The target was a TolB N-terminal domain-containing protein from Calditrichota bacterium.

Target sequence: MVKPRMRSIAFSVVILAVPLRAQTNVAVIPLDAKGVSEIEASVLTERLALELFRTGRFTVLERGKMEDILTEQDFQLTGCVSEECLVEVGRLLGVEQMMAGSVSRIGNTYSVILRLISAESGAIV

Starting binder, the first parent: MKKLSREEMERRFRRVAREFFGEFGDRAKIRFSLNDDELQLTLDPEEDGLDYFYFMARFFIQLLVQ

Predicted starting complex, target first:
């Protein structure tokens, strides 16, 4: 009579799954410009992407690739400010999270508002 | 990815601000607020020529990854 052996198989599966842990995929959505030029807002957007990359904890979707994907899907980011819309964008881009927000200036004071949004749940992080 | 409570964000702000104070000192004043799960950072530069976008980006990302 041959007994089934189940114990060692489960242990091996767990070990293999752990080494494949990937960094969090993130897209940085172009920041809204309020009282700053679109060029200035673009610079901050790119600096945020660079700083996320430098942490070593995120895989940052390249801007050119993001633009290509949205163009292929015939999707416009203009007017996409709701959580539901941003979740859809995240799903189209194939990222887990999106960073969205705005940059404003009044006089010499700069103000930046940011949200980190999960594409799976739509929850604000 | 975990949610960030107001209390946790305030702790992270204080920790990151202490580190940046050592690097940037009095060259800029930074204020933080959390409203409806949106993080707002306000920068009042004390000196001309400070790279405000680089500084703000670094500050935000350090708050997030702490």
């Amino acid at each position: 009579m041959v007994k089934p052996r189940m114990r060692s198989i489960a242990f091996s599966v767990v070990i293999l799954a752990v080494p494949l842990r990937a960094q969090t995929n993130v897209a940085v959505i172009p920041l809204d410009a309020k009282g700053v030029s679109e060029i200035e807002a673009s610079v901050l957007t790119e600096r945020l992407a660079l700083e996320l990359f430098r942490t070593g904890r995120f895989t940052v979707l390249e801007r050119g690739k993001m633009e290509d994907i949205l163009t292929e899907q015939d999707f416009q980011l203009t007017g996409c400010v709701s959580e539901e819309c941003l979740v859809e964008v995240g799903r189209l881009l194939g990222v887990e999270q999106m960073m969205a927000g705005s940059v404003s200036r009044i006089g010499n004071t700069y103000s930046v508002i940011l949200r980190l949004i999960s594409a799976e749940s739509g929850a604000i992080v | 990815m975990k949610k960030l409570s107001r209390e946790e964000m305030e702790r992270r702000f204080r920790r990151v601000a202490r580190e940046f104070f050592g690097e940037f000192g009095d060259r800029a004043k930074i204020r933080f607020s959390l409203n409806d799960d949106e993080l707002q950072l306000t920068l009042d530069p004390e000196e001309d020529g400070l790279d405000y976008f680089y500084f703000m980006a670094r500050f935000f990302i350090q708050l997030l990854v702490q």

All structures and outcomes here come from computed predictions, and no affinity was measured.

The first candidate changed the binder from Y to W at position 52. The predicted effect was positive, and it became the parent. Y52, in the binder's second helix, had rested against target Y110, whereas W52 made no consistent contact with the target in this model. The contacts therefore did not explain the gain.

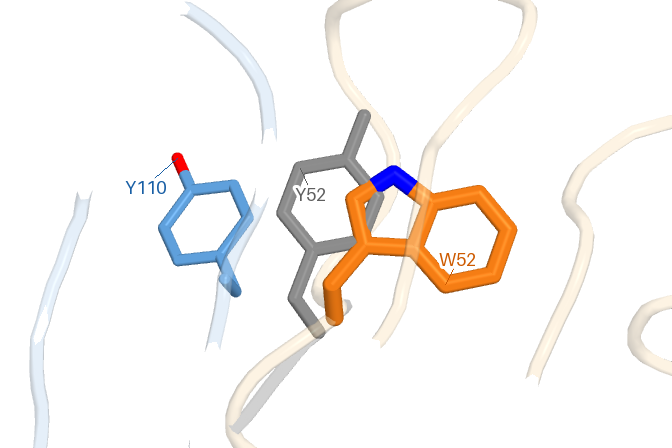
Y to W at binder position 52 near target Y110, with the old side chain gray, the new one orange and target residues blue. In every panel, a dashed line is a polar contact in that particular model; the discussion ignores those that don't recur across predictions.

The next candidate put an edit in the binder's first strand, N to R at position 35. The modelled interaction got weaker, and N35 stayed. Neither side chain engaged the target. Elsewhere, binder L64 lost its contact with target L116, so any cost was probably indirect.

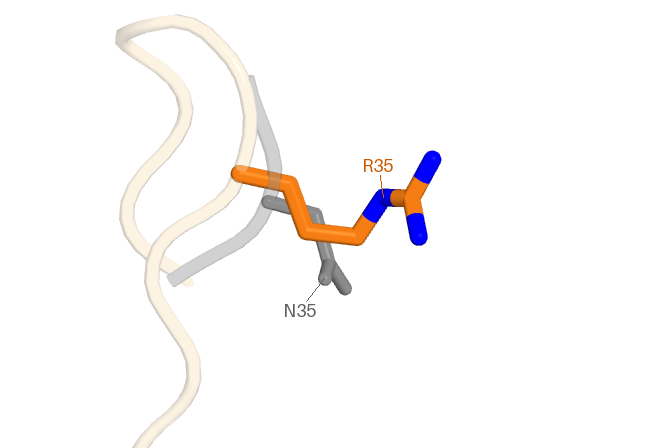
N to R at binder position 35, with no target residue near enough to draw.

E to K at position 46 came together with F to M at position 60. The pair was predicted to stabilize the complex, and both edits were carried forward. Binder position 46, in a loop, stayed clear of the target. M60, in the second helix, lay against target V112 and L114 just as F60 had, and binder V65 gained contact with target F58. Flexible methionine may have fitted that hydrophobic surface better than a rigid ring, but neither edit was tested alone.

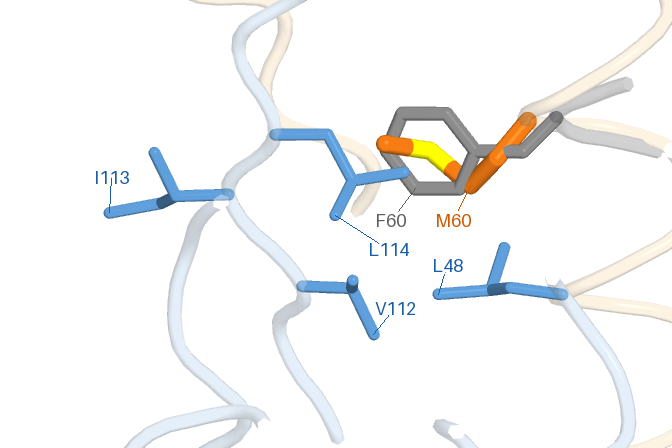
F to M at binder position 60, with target L48, V112, I113 and L114.

One candidate combined D to E at position 37, L to V at 39, Q to E at 40 and D to N at 51. The predicted effect was strongly negative, and the parent stood. In the binder's second strand, L39 had formed a backbone hydrogen bond with target L114, while Q40 had hydrogen-bonded to target S111 and leaned on I113. None of the new residues held a contact. The pose shifted, binder L41 lost its backbone bond to target V112, and binder N35 paired with target L114 instead. The original strand pairing had been disrupted, though no single edit could be blamed.

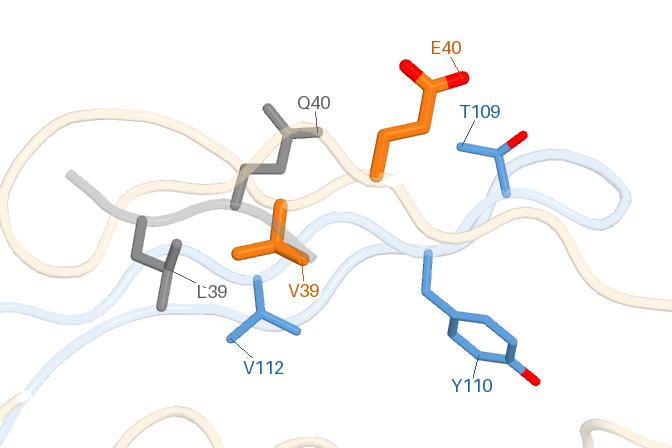
Q to E at binder position 40 and L to V at 39, with target T109, Y110 and V112 and the parent overlaid on the new pose.

L to Q at position 41 followed on its own. The modelled interaction got much weaker, and the edit was dropped. Binder L41 had paired through its backbone with target V112, but Q41 did not. The binder moved, and R31 and S33 of its first strand took over the pairing with the target. Glutamine has the same backbone groups as leucine, so the hydrophobic side chain was probably what had held the second strand in place.

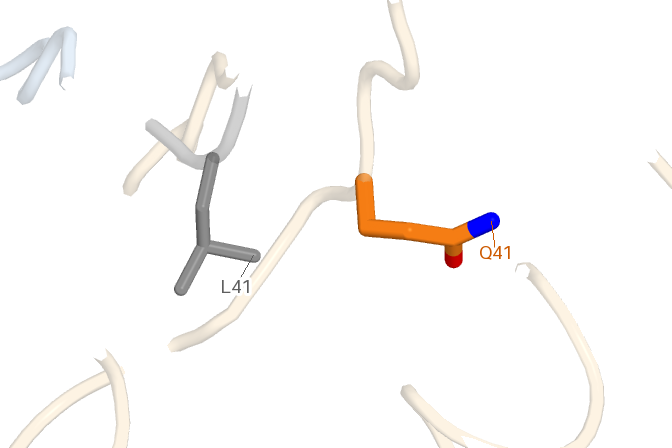
L to Q at binder position 41, with the parent overlaid on the new pose and no target residue within drawing range.

Q to A at position 40 was paired with D to R at position 44. The predicted effect was neutral, leaving the parent in place. Binder A40 only grazed target V112 and I113, giving up the hydrogen bond to S111. Binder R44 brushed target N108 and T109, without the hydrogen bond D44 had made to T109. Both bonds appeared dispensable, unless the edits offset each other.

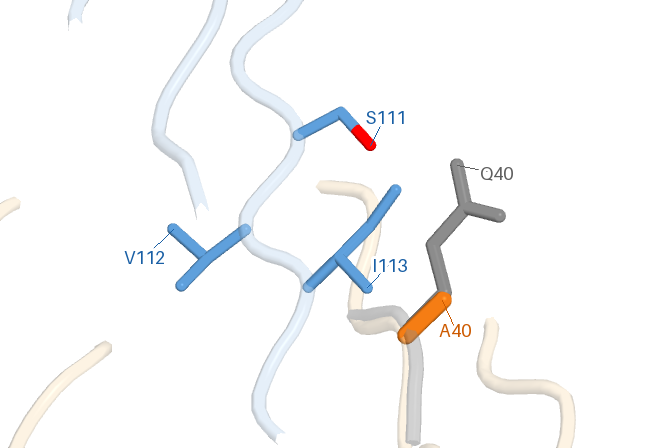
Q to A at binder position 40, with target S111, V112 and I113.

The edit I to F at position 61 was predicted to destabilize the complex severely and was not kept. From the binder's second helix, I61 had nestled among target L48, E51, L52 and M99. With F61, the binder could no longer be placed reliably. Both side chains are hydrophobic, which suggested that the ring was too large or the wrong shape for this site.

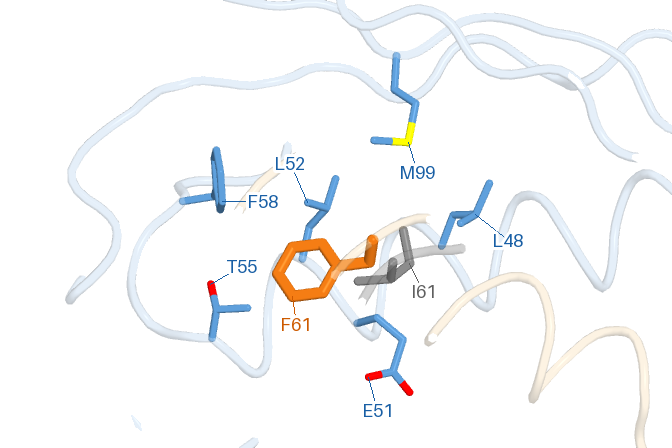
I to F at binder position 61, with target L48, E51, L52, T55, F58 and M99.

With A to P at position 57, the modelled interaction was essentially unchanged, and the parent kept its alanine. Binder A57 had sat against target R47 and L48, and P57 reached L44 as well. Binder W52 gained contact with target Y110, while binder P45, F53 and M56 lost theirs. Proline often disturbs a helix, but this compact, nonpolar replacement was tolerated.

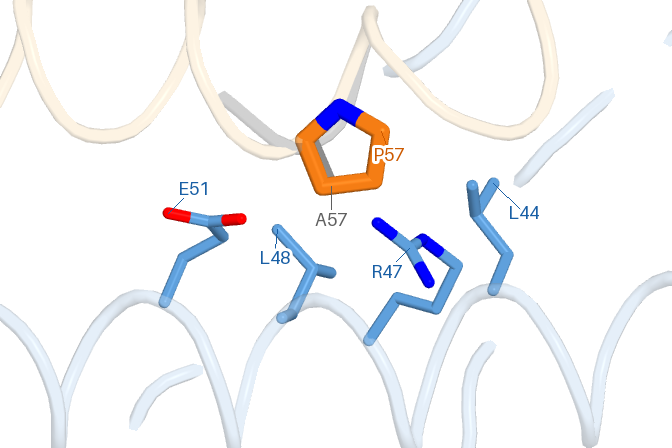
A to P at binder position 57, with target L44, R47, L48 and E51.

Another candidate carried T to S at position 42, D to M at 44, A to R at 57 and L to A at 64. Its predicted effect was sharply negative, and it was discarded. The model gave no dependable arrangement of the two chains. In the parent, binder T42 had skimmed target T109 to S111, D44 had bonded to target T109, A57 had faced target R47 and L48, and L64 had covered target L114. A long, positive arginine beside target R47 and the loss of leucine's bulk were both plausible costs, but they could not be separated.

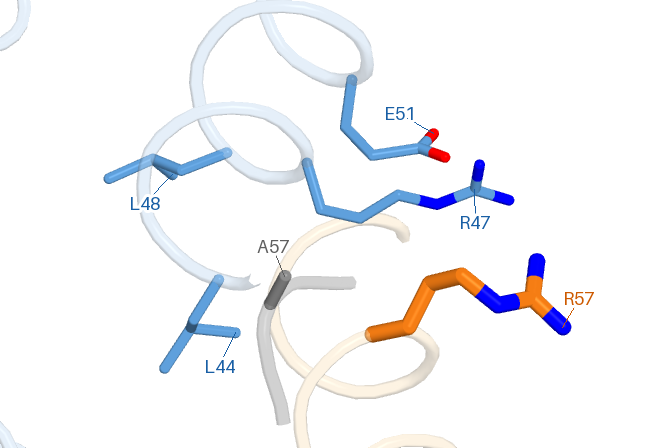
A to R at binder position 57, with target L44, R47, L48 and E51.

The next edits were L to N at position 41, F to H at 53, R to E at 58 and V to I at 65. Together they were predicted to destabilize the complex greatly, and none was retained. The binder's placement became uncertain. Besides the strand pairing at L41, the parent had set F53 against target E40, L44 and Y110, R58 against target E51, and V65 against target F58, with a backbone hydrogen bond to target R57. A polar residue at binder position 41 echoed the earlier glutamine, and E58 might have repelled target E51, though neither cause was isolated.

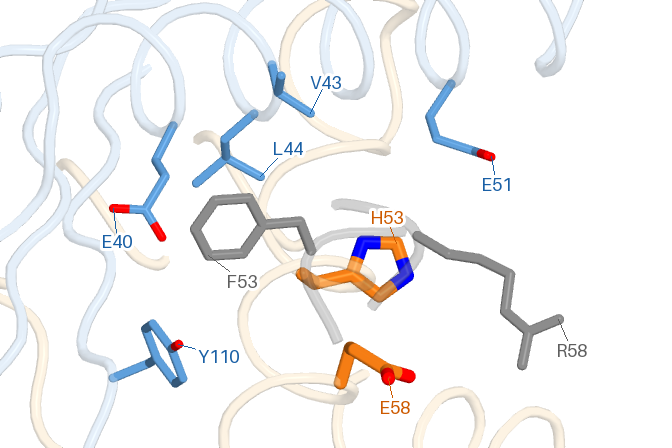
F to H at binder position 53 and R to E at 58, overlaid on the parent's pose with target E40, V43, L44, E51 and Y110.

L to V at position 43 made the modelled interaction stronger, and this candidate became the parent. Binder V43 preserved the backbone hydrogen bond to target Y110. Along the second helix, binder Y54 gained contact with target V43, and binder V65 settled against target R57. Valine's branched side chain favors strands, so it may have steadied the pairing and helped seat the helix.

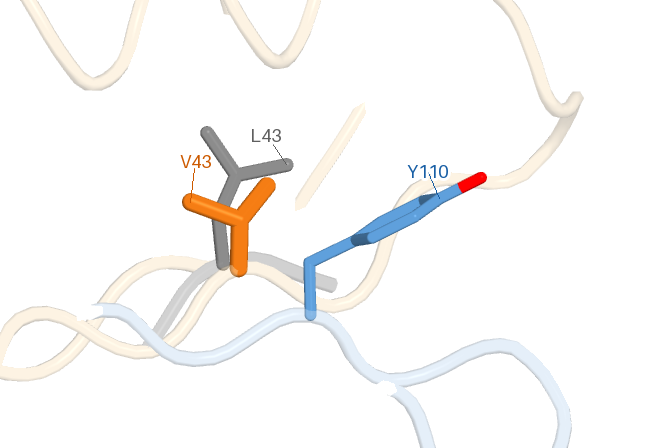
L to V at binder position 43, with target Y110.

For F to R at position 53, the predicted effect was strongly negative, so F53 remained. The binder's ring had lain against target E40 and Y110. R53 formed a salt bridge with target E40 and touched target V43 and L44, but left Y110. Binder Y54 also lost target V43, and binder M60 lost target V112. The new charge pair apparently could not repay the loss of aromatic packing in a largely nonpolar site.

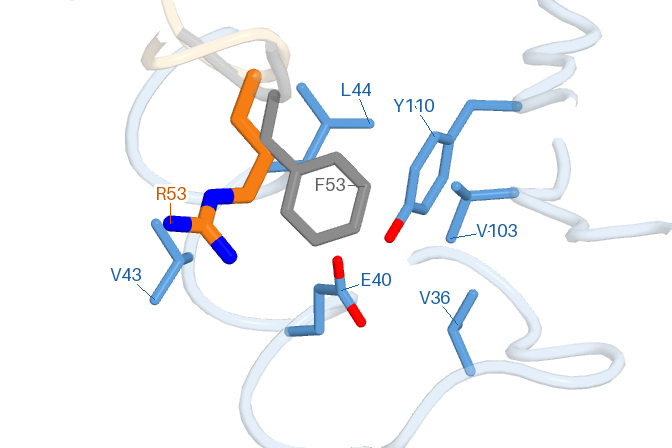
F to R at binder position 53, with target V36, E40, V43, L44, V103 and Y110.

A candidate with M to G at position 56 was predicted to destabilize the complex markedly and was set aside. Binder M56 had spanned target Y110 and V112, and without it no trustworthy pose emerged. Glycine probably left a hydrophobic gap and may also have loosened the helix.

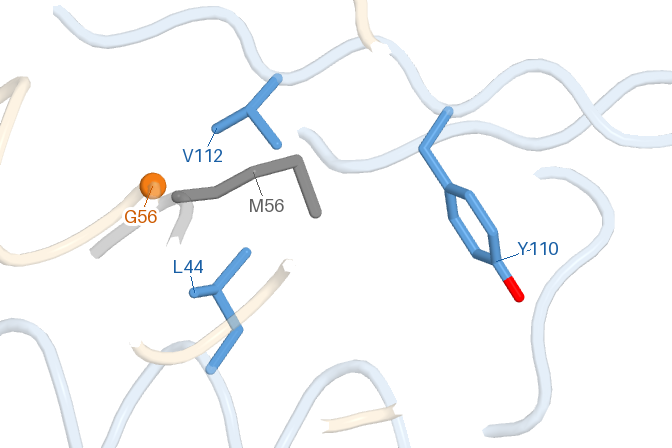
M to G at binder position 56, with target L44, Y110 and V112.

Q to T at position 40 had no appreciable predicted effect, and the parent was retained. Binder T40 kept the contact with target I113 but not the hydrogen bond to S111, and binder V65 lost its packing against target R57. As with alanine earlier, the bond to S111 seemed to contribute little.

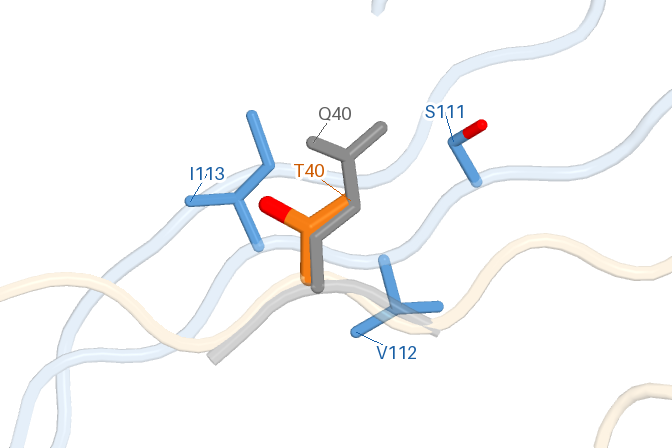
Q to T at binder position 40, with target S111, V112 and I113.

After P to V at position 45, the modelled interaction stayed about level, and the edit was not adopted. Both residues, at the end of the binder's second strand, touched target Y110. V45 added a backbone hydrogen bond with target N108, and binder D51 formed a salt bridge with target R47. Those gains may have been balanced by the loss of packing between binder D44 and target T109 and between binder Y54 and target V43.

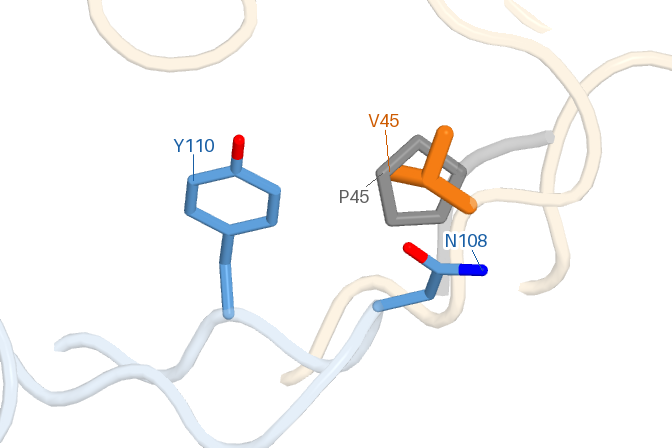
P to V at binder position 45, with target N108 and Y110.

The following candidate joined G to R at position 22, E to N at 47, D to P at 48 and Q to K at 62. The predicted effect was positive, and it became the parent. Of these binder positions, only 48, in a loop, met the target. D48 had made a salt bridge with target R105 and a hydrogen bond to Y110, whereas P48 nestled against R105, N108 and Y110. Binder G49 gained a backbone hydrogen bond to target Y110, while binder D44 lost its packing against T109. Proline may have fixed the loop in a useful shape, but the credit belonged to the set.

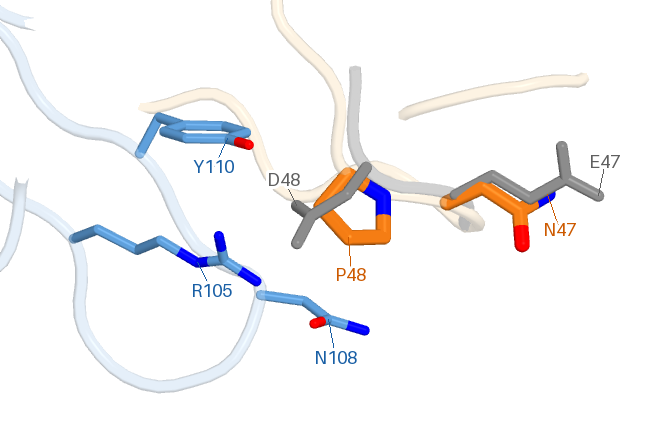
D to P at binder position 48 and E to N at 47, with target R105, N108 and Y110.

P to N at position 45, P to T at 48, M to I at 60 and L to V at 64 went in together. The modelled interaction got far weaker, and the parent stayed. Binder N45 traded packing against target Y110 for a backbone bond with N108. Binder T48 and V64 lost their predecessors' contacts, although I60 kept target V112 and L114 and added L48. Binder G49 and F53 also let go of target Y110. The thinner cover over Y110 and L114 was a likely cost, without implicating any one edit.

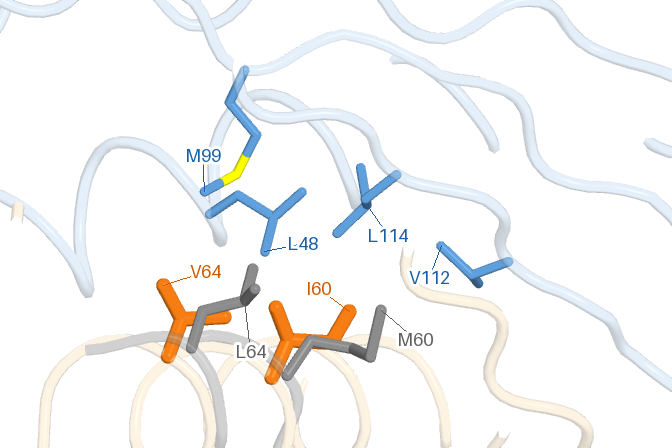
M to I at binder position 60 and L to V at 64, with target L48, M99, V112 and L114.

D to P at position 44 was predicted to destabilize the complex substantially and was rejected. Binder P44 only skimmed target N108 and T109, losing the hydrogen bond to T109. Binder P48 lost target N108, G49 lost its bond to target Y110, and Y54 lost target V43. Since arginine had been tolerated here without the T109 bond, proline's constrained backbone had more likely distorted the strand and the loop beyond it.

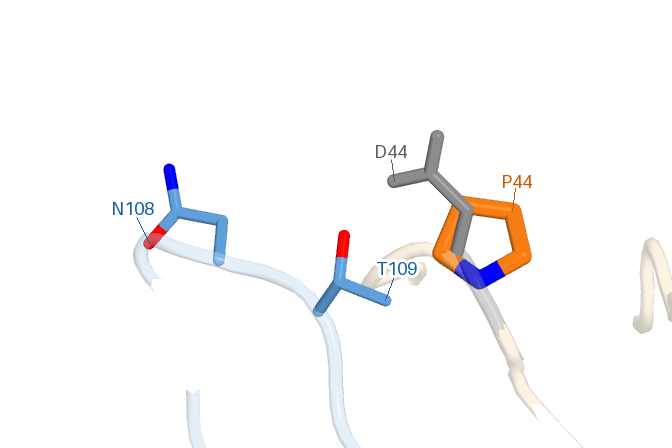
D to P at binder position 44, with target N108 and T109.

The best design was the parent that carried R22, V43, K46, N47, P48, W52, M60 and K62. Its interface was modelled with confidence, and its predicted interaction was much stronger than that of the starting binder.

Final sequence: MKKLSREEMERRFRRVAREFFREFGDRAKIRFSLNDDELQLTVDPKNPGLDWFYFMARFMIKLLVQ

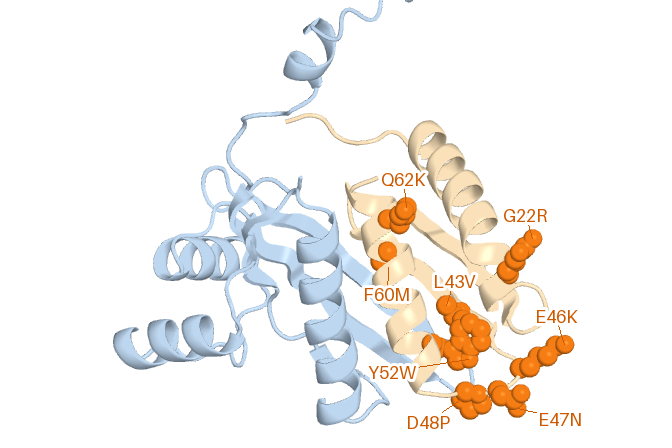
The final complex, with the target pale blue, the binder pale orange and side chains that differ from the start as orange spheres.

The predictions favored a binder that paired a strand with the target's own, joining the backbones of binder L39, L41 and V43 to target L114, V112 and Y110. That strand did best with a hydrophobic residue at 41 and valine at 43, and position 40 was permissive. Beyond it, binder P45, P48, G49 and W52 gathered around target Y110 in the final model.

The second helix supplied the hydrophobic core. Here the predictions favored an aromatic ring at binder position 53, methionine at 56 and 60, a compact residue at 57 and isoleucine at 61, with L64 and V65 extending the surface to target L114 and F58. They disfavored a polar residue at 41, proline at 44, arginine at 53, glycine at 56 and a bulky ring at 61. Extra salt bridges and hydrogen bonds were of little predicted value when they came at the expense of close nonpolar packing.